Mutating a nanobody against a ribonuclease P protein

The target was the protein component of ribonuclease P from Francisella tularensis: NILDKSEIQQAFDSVENKLRTLHFTFLLAKRNIKDPGLCVILTKKYIKKATKRNLCRRIIKESFLLHKDLLDHKSLIVLSKKT

The starting nanobody, numbered sequentially along its chain, was: QVQLVESGGGSVQAGGSLRLSCAASGNTDSIFLMGWFRQAPGKEREGVAALIWETGTPYYADSVKGRFTVSLDNAKNTVYLQMNSLKPEDTALYYCAASEIDYPGHPLFRWLYDYWGQGTQVTVSA

Folding the sequences together gives this model.
């Protein structure tokens, strides 16, 4: 369920919706298979400590796994942003 | 938080040139990408050119490469789009856009951009 490079490109090509929060932008894309996909892109420009980036990735991944049933045929792209 | 104002649109005959300007104000320190997009009637908004704010590194759509040049004047917080060898197919409403997302992988992808100007019309007659 973690997207590979070609799946990431397909997801960007198929984005249908966006949700902005204080720290992240979430892009929702259509996916051809039922099993949902995840891509997390966090940069050190906005989350400078690697330990915090790794914690965020872990929390996002665990929340994604807990709620997979809500994401049939979807890919989720999570991007960091300046607060 | 970021405000964008475009100018420089107008009408020109095919083969002519126009220069668009986009003045950025507000929290410009947060900008990672500046982009130019265009939308013709009945079509989706498409990316034309972009640059990385800090370095000026440019990116272009294949359809405009060699004809358009995007550039930055840091002193004026202003991005330019020099459009040469204009074709009727370039007729569109042109938008300036800014992104705070530090992701250069898809610089012409409209969903990365959250701040948009009102648009300036470019009309190229045969």
């Amino acid at each position: 369920n973690i997207l590979d490079k070609s799946e990431i490109q397909q997801a960007f090509d198929s984005v249908e919706n966006k949700l902005r929060t204080l720290h992240f932008t979430f892009l929702l894309a259509k996916r051809n298979i039922k099993d949902p996909g995840l891509c997390v892109i966090l940069t050190k420009k906005y989350i400078k400590k690697a330990t915090k980036r790794n914690l965020c990735r872990r929390i996002i991944k665990e929340s994604f796994l807990l709620h997979k049933d809500l994401l049939d045929h979807k890919s989720l792209i999570v991007l960091s942003k300046k607060t | 938080q970021v405000q964008l104002v475009e100018s420089g649109g107008g009408s020109v005959q095919a083969g002519g040139s126009l220069r668009l300007s986009c003045a950025a104000s507000g929290n410009t320190d947060s900008i990672f990408l500046m982009g130019w997009f265009r939308q013709a009637p009945g079509k989706e908004r498409e990316g034309v050119a972009a640059l990385i704010w800090e370095t000026g590194t440019p990116y272009y759509a294949d359809s405009v490469k060699g004809r358009f040049t995007v550039s930055l004047d840091n002193a004026k917080n202003t991005v330019y789009l020099q459009m040469n060898s204009l074709k009727p197919e370039d007729t569109a409403l042109y938008y300036c856009a800014a992104s705070e997302i530090d992701y250069p992988g898809h610089p012409l992808f409209r969903w990365l951009y959250d701040y948009w100007g009102q648009g300036t019309q470019v009309t190229v007659s045969a």

Every structure and binding outcome here came from computation, and none was measured.

The first candidate carried H106R and F109N in CDR3, a pair predicted to be highly beneficial for binding. Arginine kept the histidine's hydrogen bond to target Q9 and its contact with target F12, and also lay against Q9. Asparagine gave up the phenylalanine's packing on target F12 and V15 for a hydrogen bond to the F12 backbone. Either arginine's longer reach or the new polar contact could have helped. This candidate became the reference.

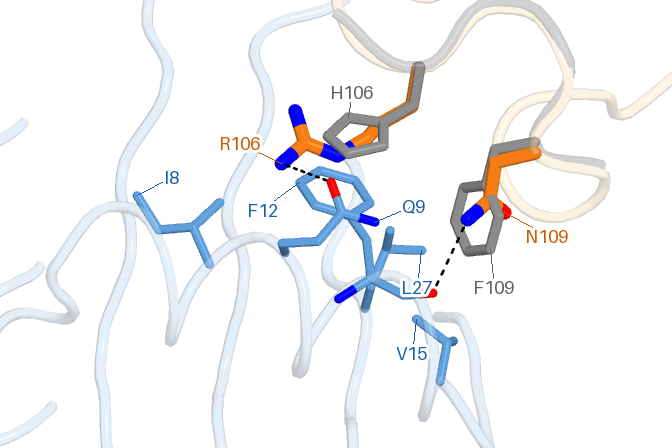
H106R and F109N near target Q9, F12 and V15, with old side chains in gray, new ones in orange and target residues in blue. The close-ups each come from a single predicted structure, whose polar contacts are dashed; a bond that most other predictions lack is treated as absent in the text.

Adding G105Y and L108F, also in CDR3, increased the predicted affinity. Neither position held a steady contact with the target before or after, so direct contacts did not explain the gain. The aromatic rings may have helped shape the loop. Both mutations were carried forward into the new reference.

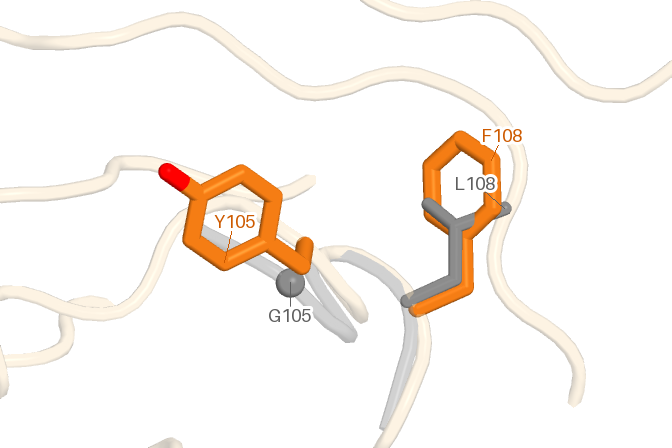
G105Y and L108F, with no target residue close enough to be drawn.

With F32Y in CDR1 and R106L in place, the binder was predicted to underperform the reference. Binder residue 32 only grazed target K45 and Y46, with or without the hydroxyl. Leucine at 106 still rested on target F12 but had no polar group to hydrogen bond with target Q9, which seemed the likelier cost. The reference stayed as it was.

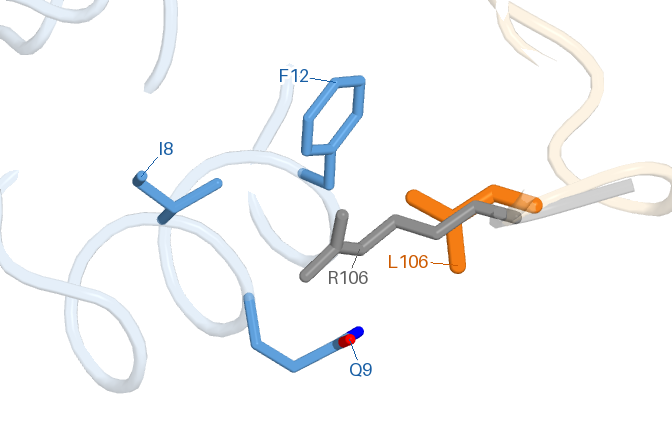
R106L beside target I8, Q9 and F12.

The modeled complex suggested that F32H with R106K loosened binding. Histidine engaged the target more closely than phenylalanine had, lying against its K45 and hydrogen bonding to its Y46, while binder E54 and E100 gained contacts around target K81 and K82. However, lysine at 106 lost target Q9 and F12 without finding a steady partner, and binder Y103 came away from target I41. Those losses apparently outweighed the gains, and neither mutation was kept.

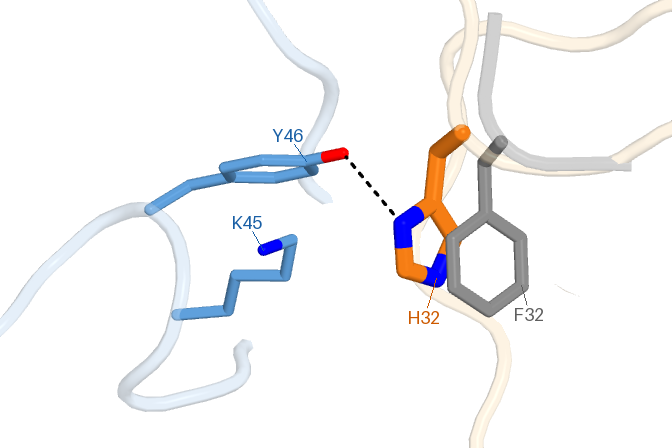
F32H beside target K45 and Y46.

For predicted binding, F32L together with E100D in CDR3 was strongly detrimental, and the pair was dropped. Leucine settled against target Y46. Aspartate, one methylene shorter than glutamate, still touched target K81, but the salt bridge moved from that lysine to target R20. Keeping the charge thus did not keep the partner, and glutamate's length may have mattered, although the leucine could have shared the blame.

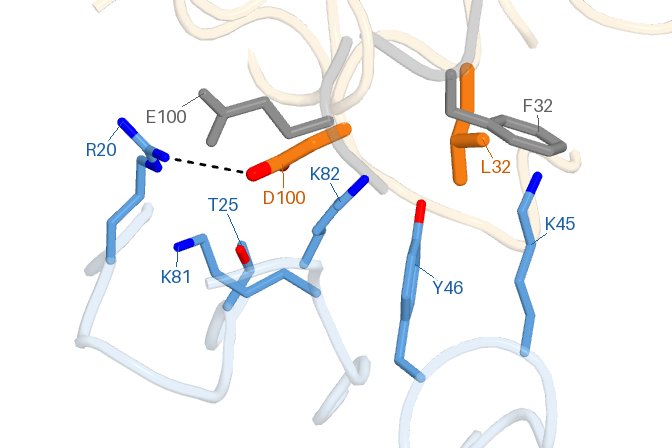
E100D and F32L with target R20, K45, Y46 and K81.

The CDR3 mutations I101P and Y103K sharply decreased the computed affinity. In the reference, binder I101 lay against target T25 and L79, and binder Y103 covered target F12, I41 and L79. The candidate could not be placed reliably on the target, so its contacts were unknown. Proline may have distorted the loop, and lysine would bring a charge to a hydrophobic patch. Both were discarded.

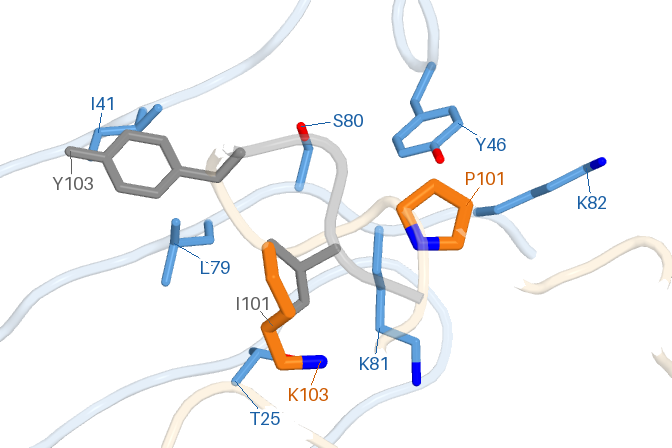
Y103K and I101P laid onto the reference pose, near target T25, I41 and L79.

Carrying D102T and L112M in CDR3, the binder appeared to roughly match the reference in predicted binding. Aspartate had leaned on target T43, K45 and Y46. Threonine left K45, but hydrogen bonded to target T43 and S80 and reached target K81 and K82, while binder I31 and F32 also gained contacts. Methionine met target L79 as leucine had. The richer network brought no clear benefit, for reasons the contacts did not reveal, and the reference was retained.

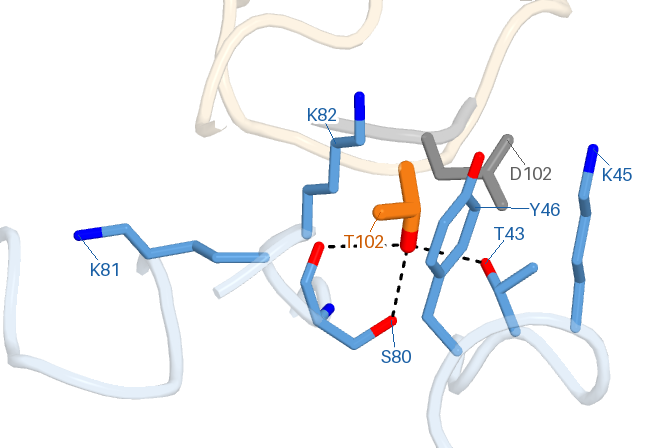
D102T among target T43, K45, Y46, S80, K81 and K82.

In the model, Y103W with W111L loosened binding greatly. Tryptophan at 103 kept target F12 and I41 and reached target I8, but lost target L79. Binder W111, further along CDR3, had spread across target V15 through K18 and L27. Leucine retained the backbone hydrogen bond to K18 but packed against just V15 and E16. Binder I101 and D102 also slipped off target T25 and T43, respectively. Both mutated sites probably depended on shape as well as hydrophobicity, and the candidate was set aside.

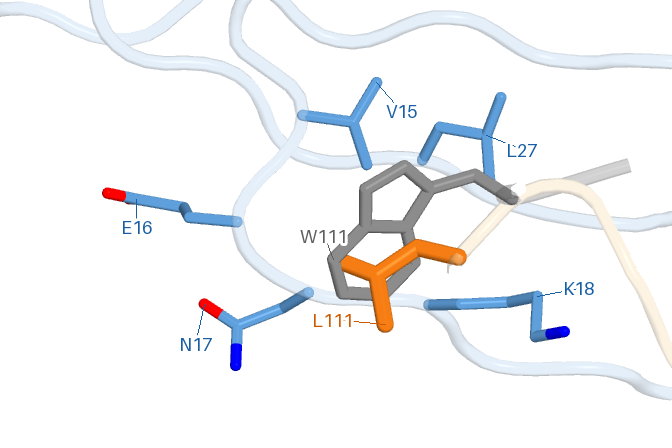
W111L against target V15, E16, N17, K18 and L27.

Combining Y103D with R106K was predicted to be very harmful to binding. Aspartate merely brushed target I41 and T43, giving up the tyrosine's hold on the hydrophobic patch, a poor setting for a short, charged side chain. Lysine traded target Q9 and F12 for a salt bridge with target D13. Binder Y105 now touched F12, apparently without making up the difference, and the reference stood.

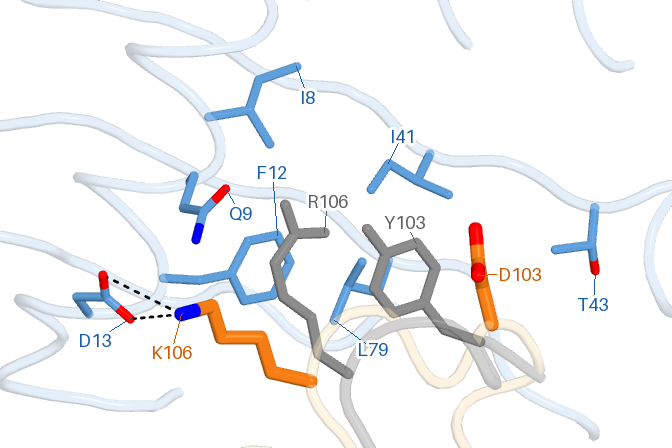
R106K and Y103D with target Q9, F12, D13, I41, T43 and L79.

The Y103T and N109Y mutations lowered the expected affinity by a wide margin. Tyrosine at 109 preserved the hydrogen bond to the backbone of target F12 and added packing against that residue. Threonine at 103, however, made only glancing contact with target I41 and T43. Since threonine is uncharged, this suggested that losing the ring was costly even without introducing a charge. Neither mutation went forward.

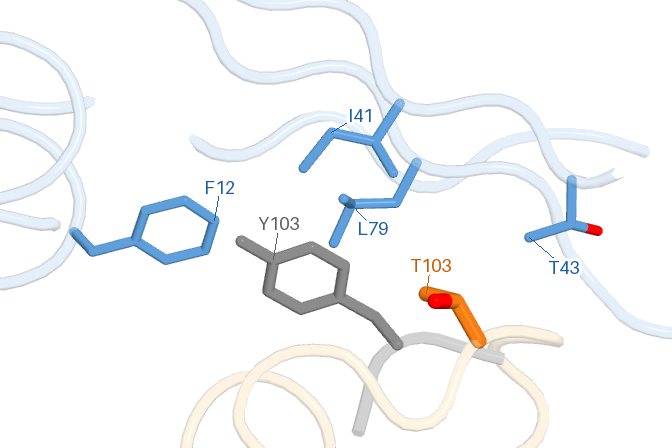
Y103T near target F12, I41, T43 and L79.

With D102Q and Y103V, the binder fell far short of the reference in predicted binding. Glutamine touched the same target residues as aspartate. Valine held on to target I41 but not F12 or L79, so it seemed too small to span the patch despite being hydrophobic. Binder Y105 picked up target I8 and F12, and binder R106 switched from target Q9 to D13. This pair was not kept.

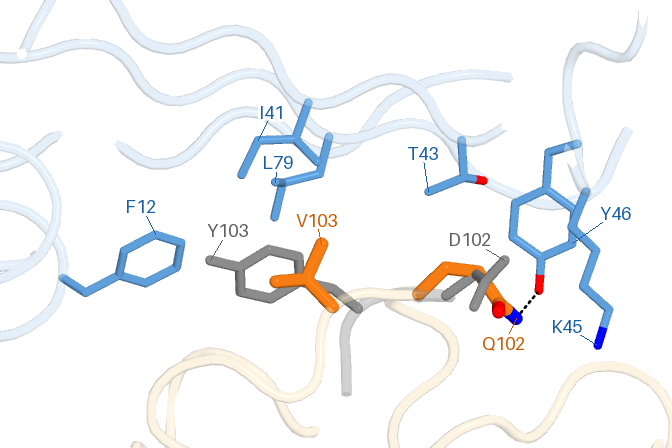
D102Q and Y103V with target F12, I41, T43, K45, Y46 and L79.

Modeling indicated that Y103K with N109L weakened binding severely. Lysine left the hydrophobic patch and lay against target T43. Leucine touched target F12 but could not replace the asparagine's hydrogen bond to its backbone. New contacts elsewhere, including binder Y105 on target I41 and binder R106 with target D13, apparently did not compensate. The reference was unchanged.

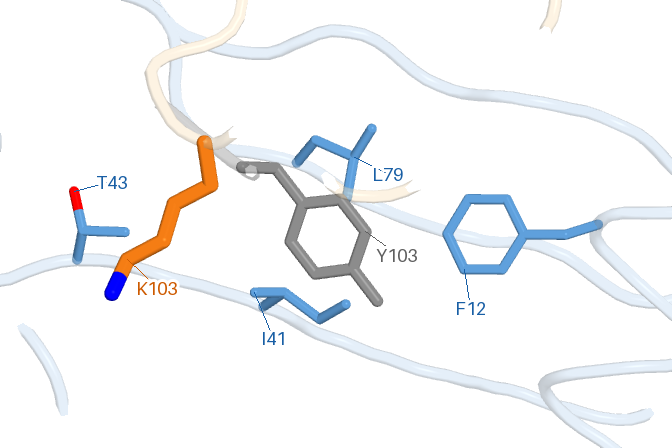
Y103K near target F12, I41, T43 and L79.

As far as predicted binding went, D29H in CDR1 with R106K was detrimental. Binder residue 29 kept its hydrogen bond to target K82, which ran through the backbone and so needed no particular side chain. Lysine at 106 again exchanged target Q9 and F12 for a salt bridge with target D13. Arginine's flat guanidinium group therefore seemed to offer something beyond positive charge, and the candidate was dropped.

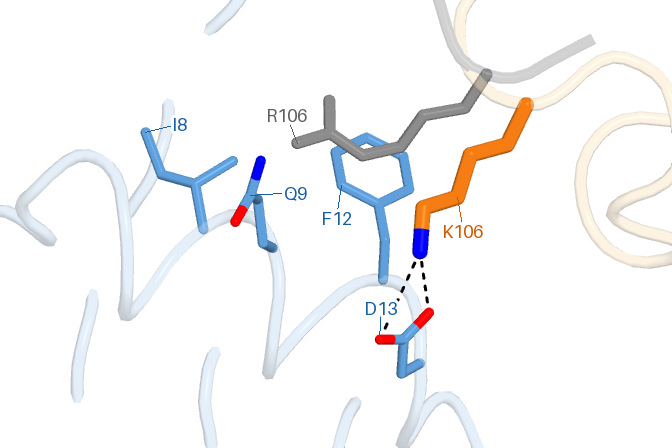
R106K beside target I8, Q9, F12 and D13.

S30A in CDR1 and Y113D in CDR3 together decreased the predicted affinity greatly. The local contacts did not explain this: binder residue 30 still skimmed target K82, and binder residue 113 kept its backbone hydrogen bond to target K18. Elsewhere, binder R106 lost its bond to target Q9, and binder L112 met target F12. The tyrosine may have supported the loop's conformation. Neither mutation was adopted.

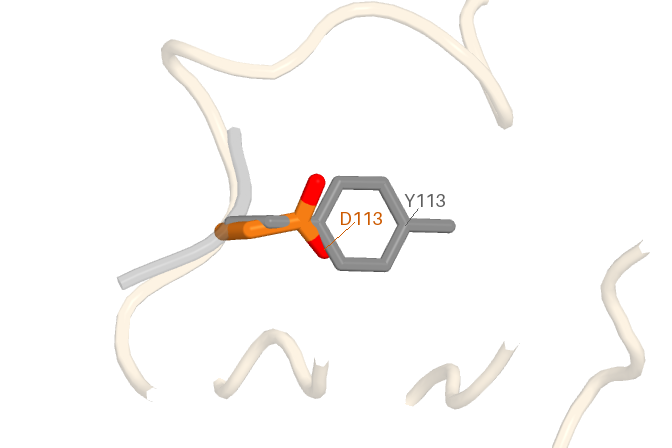
Y113D, with no target residue near enough to be shown.

With D29E and the CDR3 mutation Y115D in place, the binder was predicted to perform about as well as the reference. Glutamate preserved the backbone hydrogen bond to target K82. Aspartate lost the tyrosine's hydrogen bond to target R20, while binder E100 gained packing against target K81. The lost bond seemed either dispensable or offset, and the reference was kept.

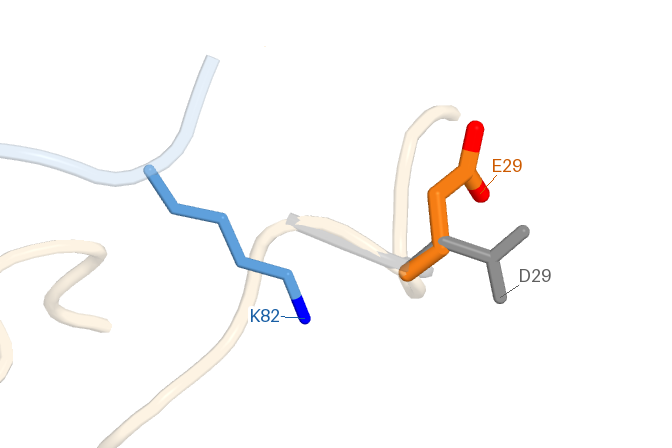
D29E beside target K82.

The modeled complex suggested that E100Y with R106T bound far more loosely than the reference. Tyrosine gave up the salt bridge to target K81, although its backbone hydrogen bonded to target Y46 and K82. Threonine lost target Q9 and scarcely reached target F12. Binder D29 and D102 also let go of target K82 and K45, respectively. Either mutation could have been responsible, and both were discarded.

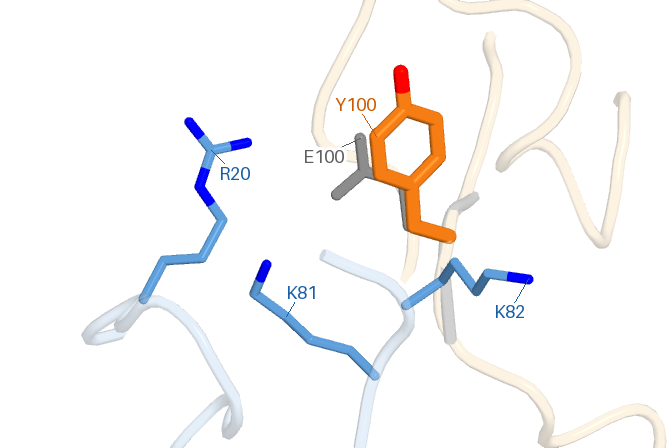
E100Y near target R20, K81 and K82.

The best design overall was the second candidate, carrying G105Y, H106R, L108F and F109N. It was predicted to bind far better than the starting nanobody, with moderate confidence in its modeled interface.

Its sequence was: QVQLVESGGGSVQAGGSLRLSCAASGNTDSIFLMGWFRQAPGKEREGVAALIWETGTPYYADSVKGRFTVSLDNAKNTVYLQMNSLKPEDTALYYCAASEIDYPYRPFNRWLYDYWGQGTQVTVSA

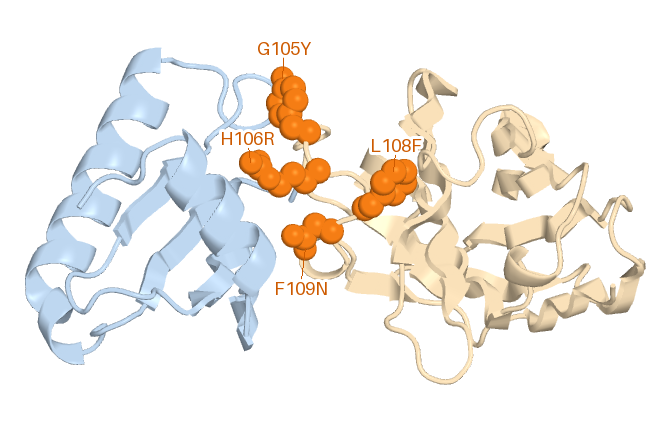
The whole final complex, with the target in pale blue, the binder in pale orange and the side chains that differ from the start as orange spheres.

The predictions favored an interface carried mainly by CDR3, although mutations always came in pairs, so each preference remained an inference. The most consistent was for tyrosine at binder 103, spanning target F12, I41 and L79. Around it, they favored arginine at 106 to engage target Q9 and F12, asparagine at 109 to bond to the F12 backbone, tryptophan at 111 across target V15 to K18, and isoleucine at 101 on target T25 and L79. The binder's aromatic pair Y105 and F108 was favored despite making no steady contact.

Acidic binder residues met the target's basic ones: E100 paired with K81, and the untested E54 and D114 paired with K45 and with K18 and R20, respectively. The models tolerated D102T with L112M, and D29E with Y115D. They argued against smaller, charged or bulkier replacements for binder Y103, against shrinking W111, and against giving up R106, E100 or probably Y113. Extra contacts elsewhere did not restore predicted binding once the hold on the target's hydrophobic patch was lost.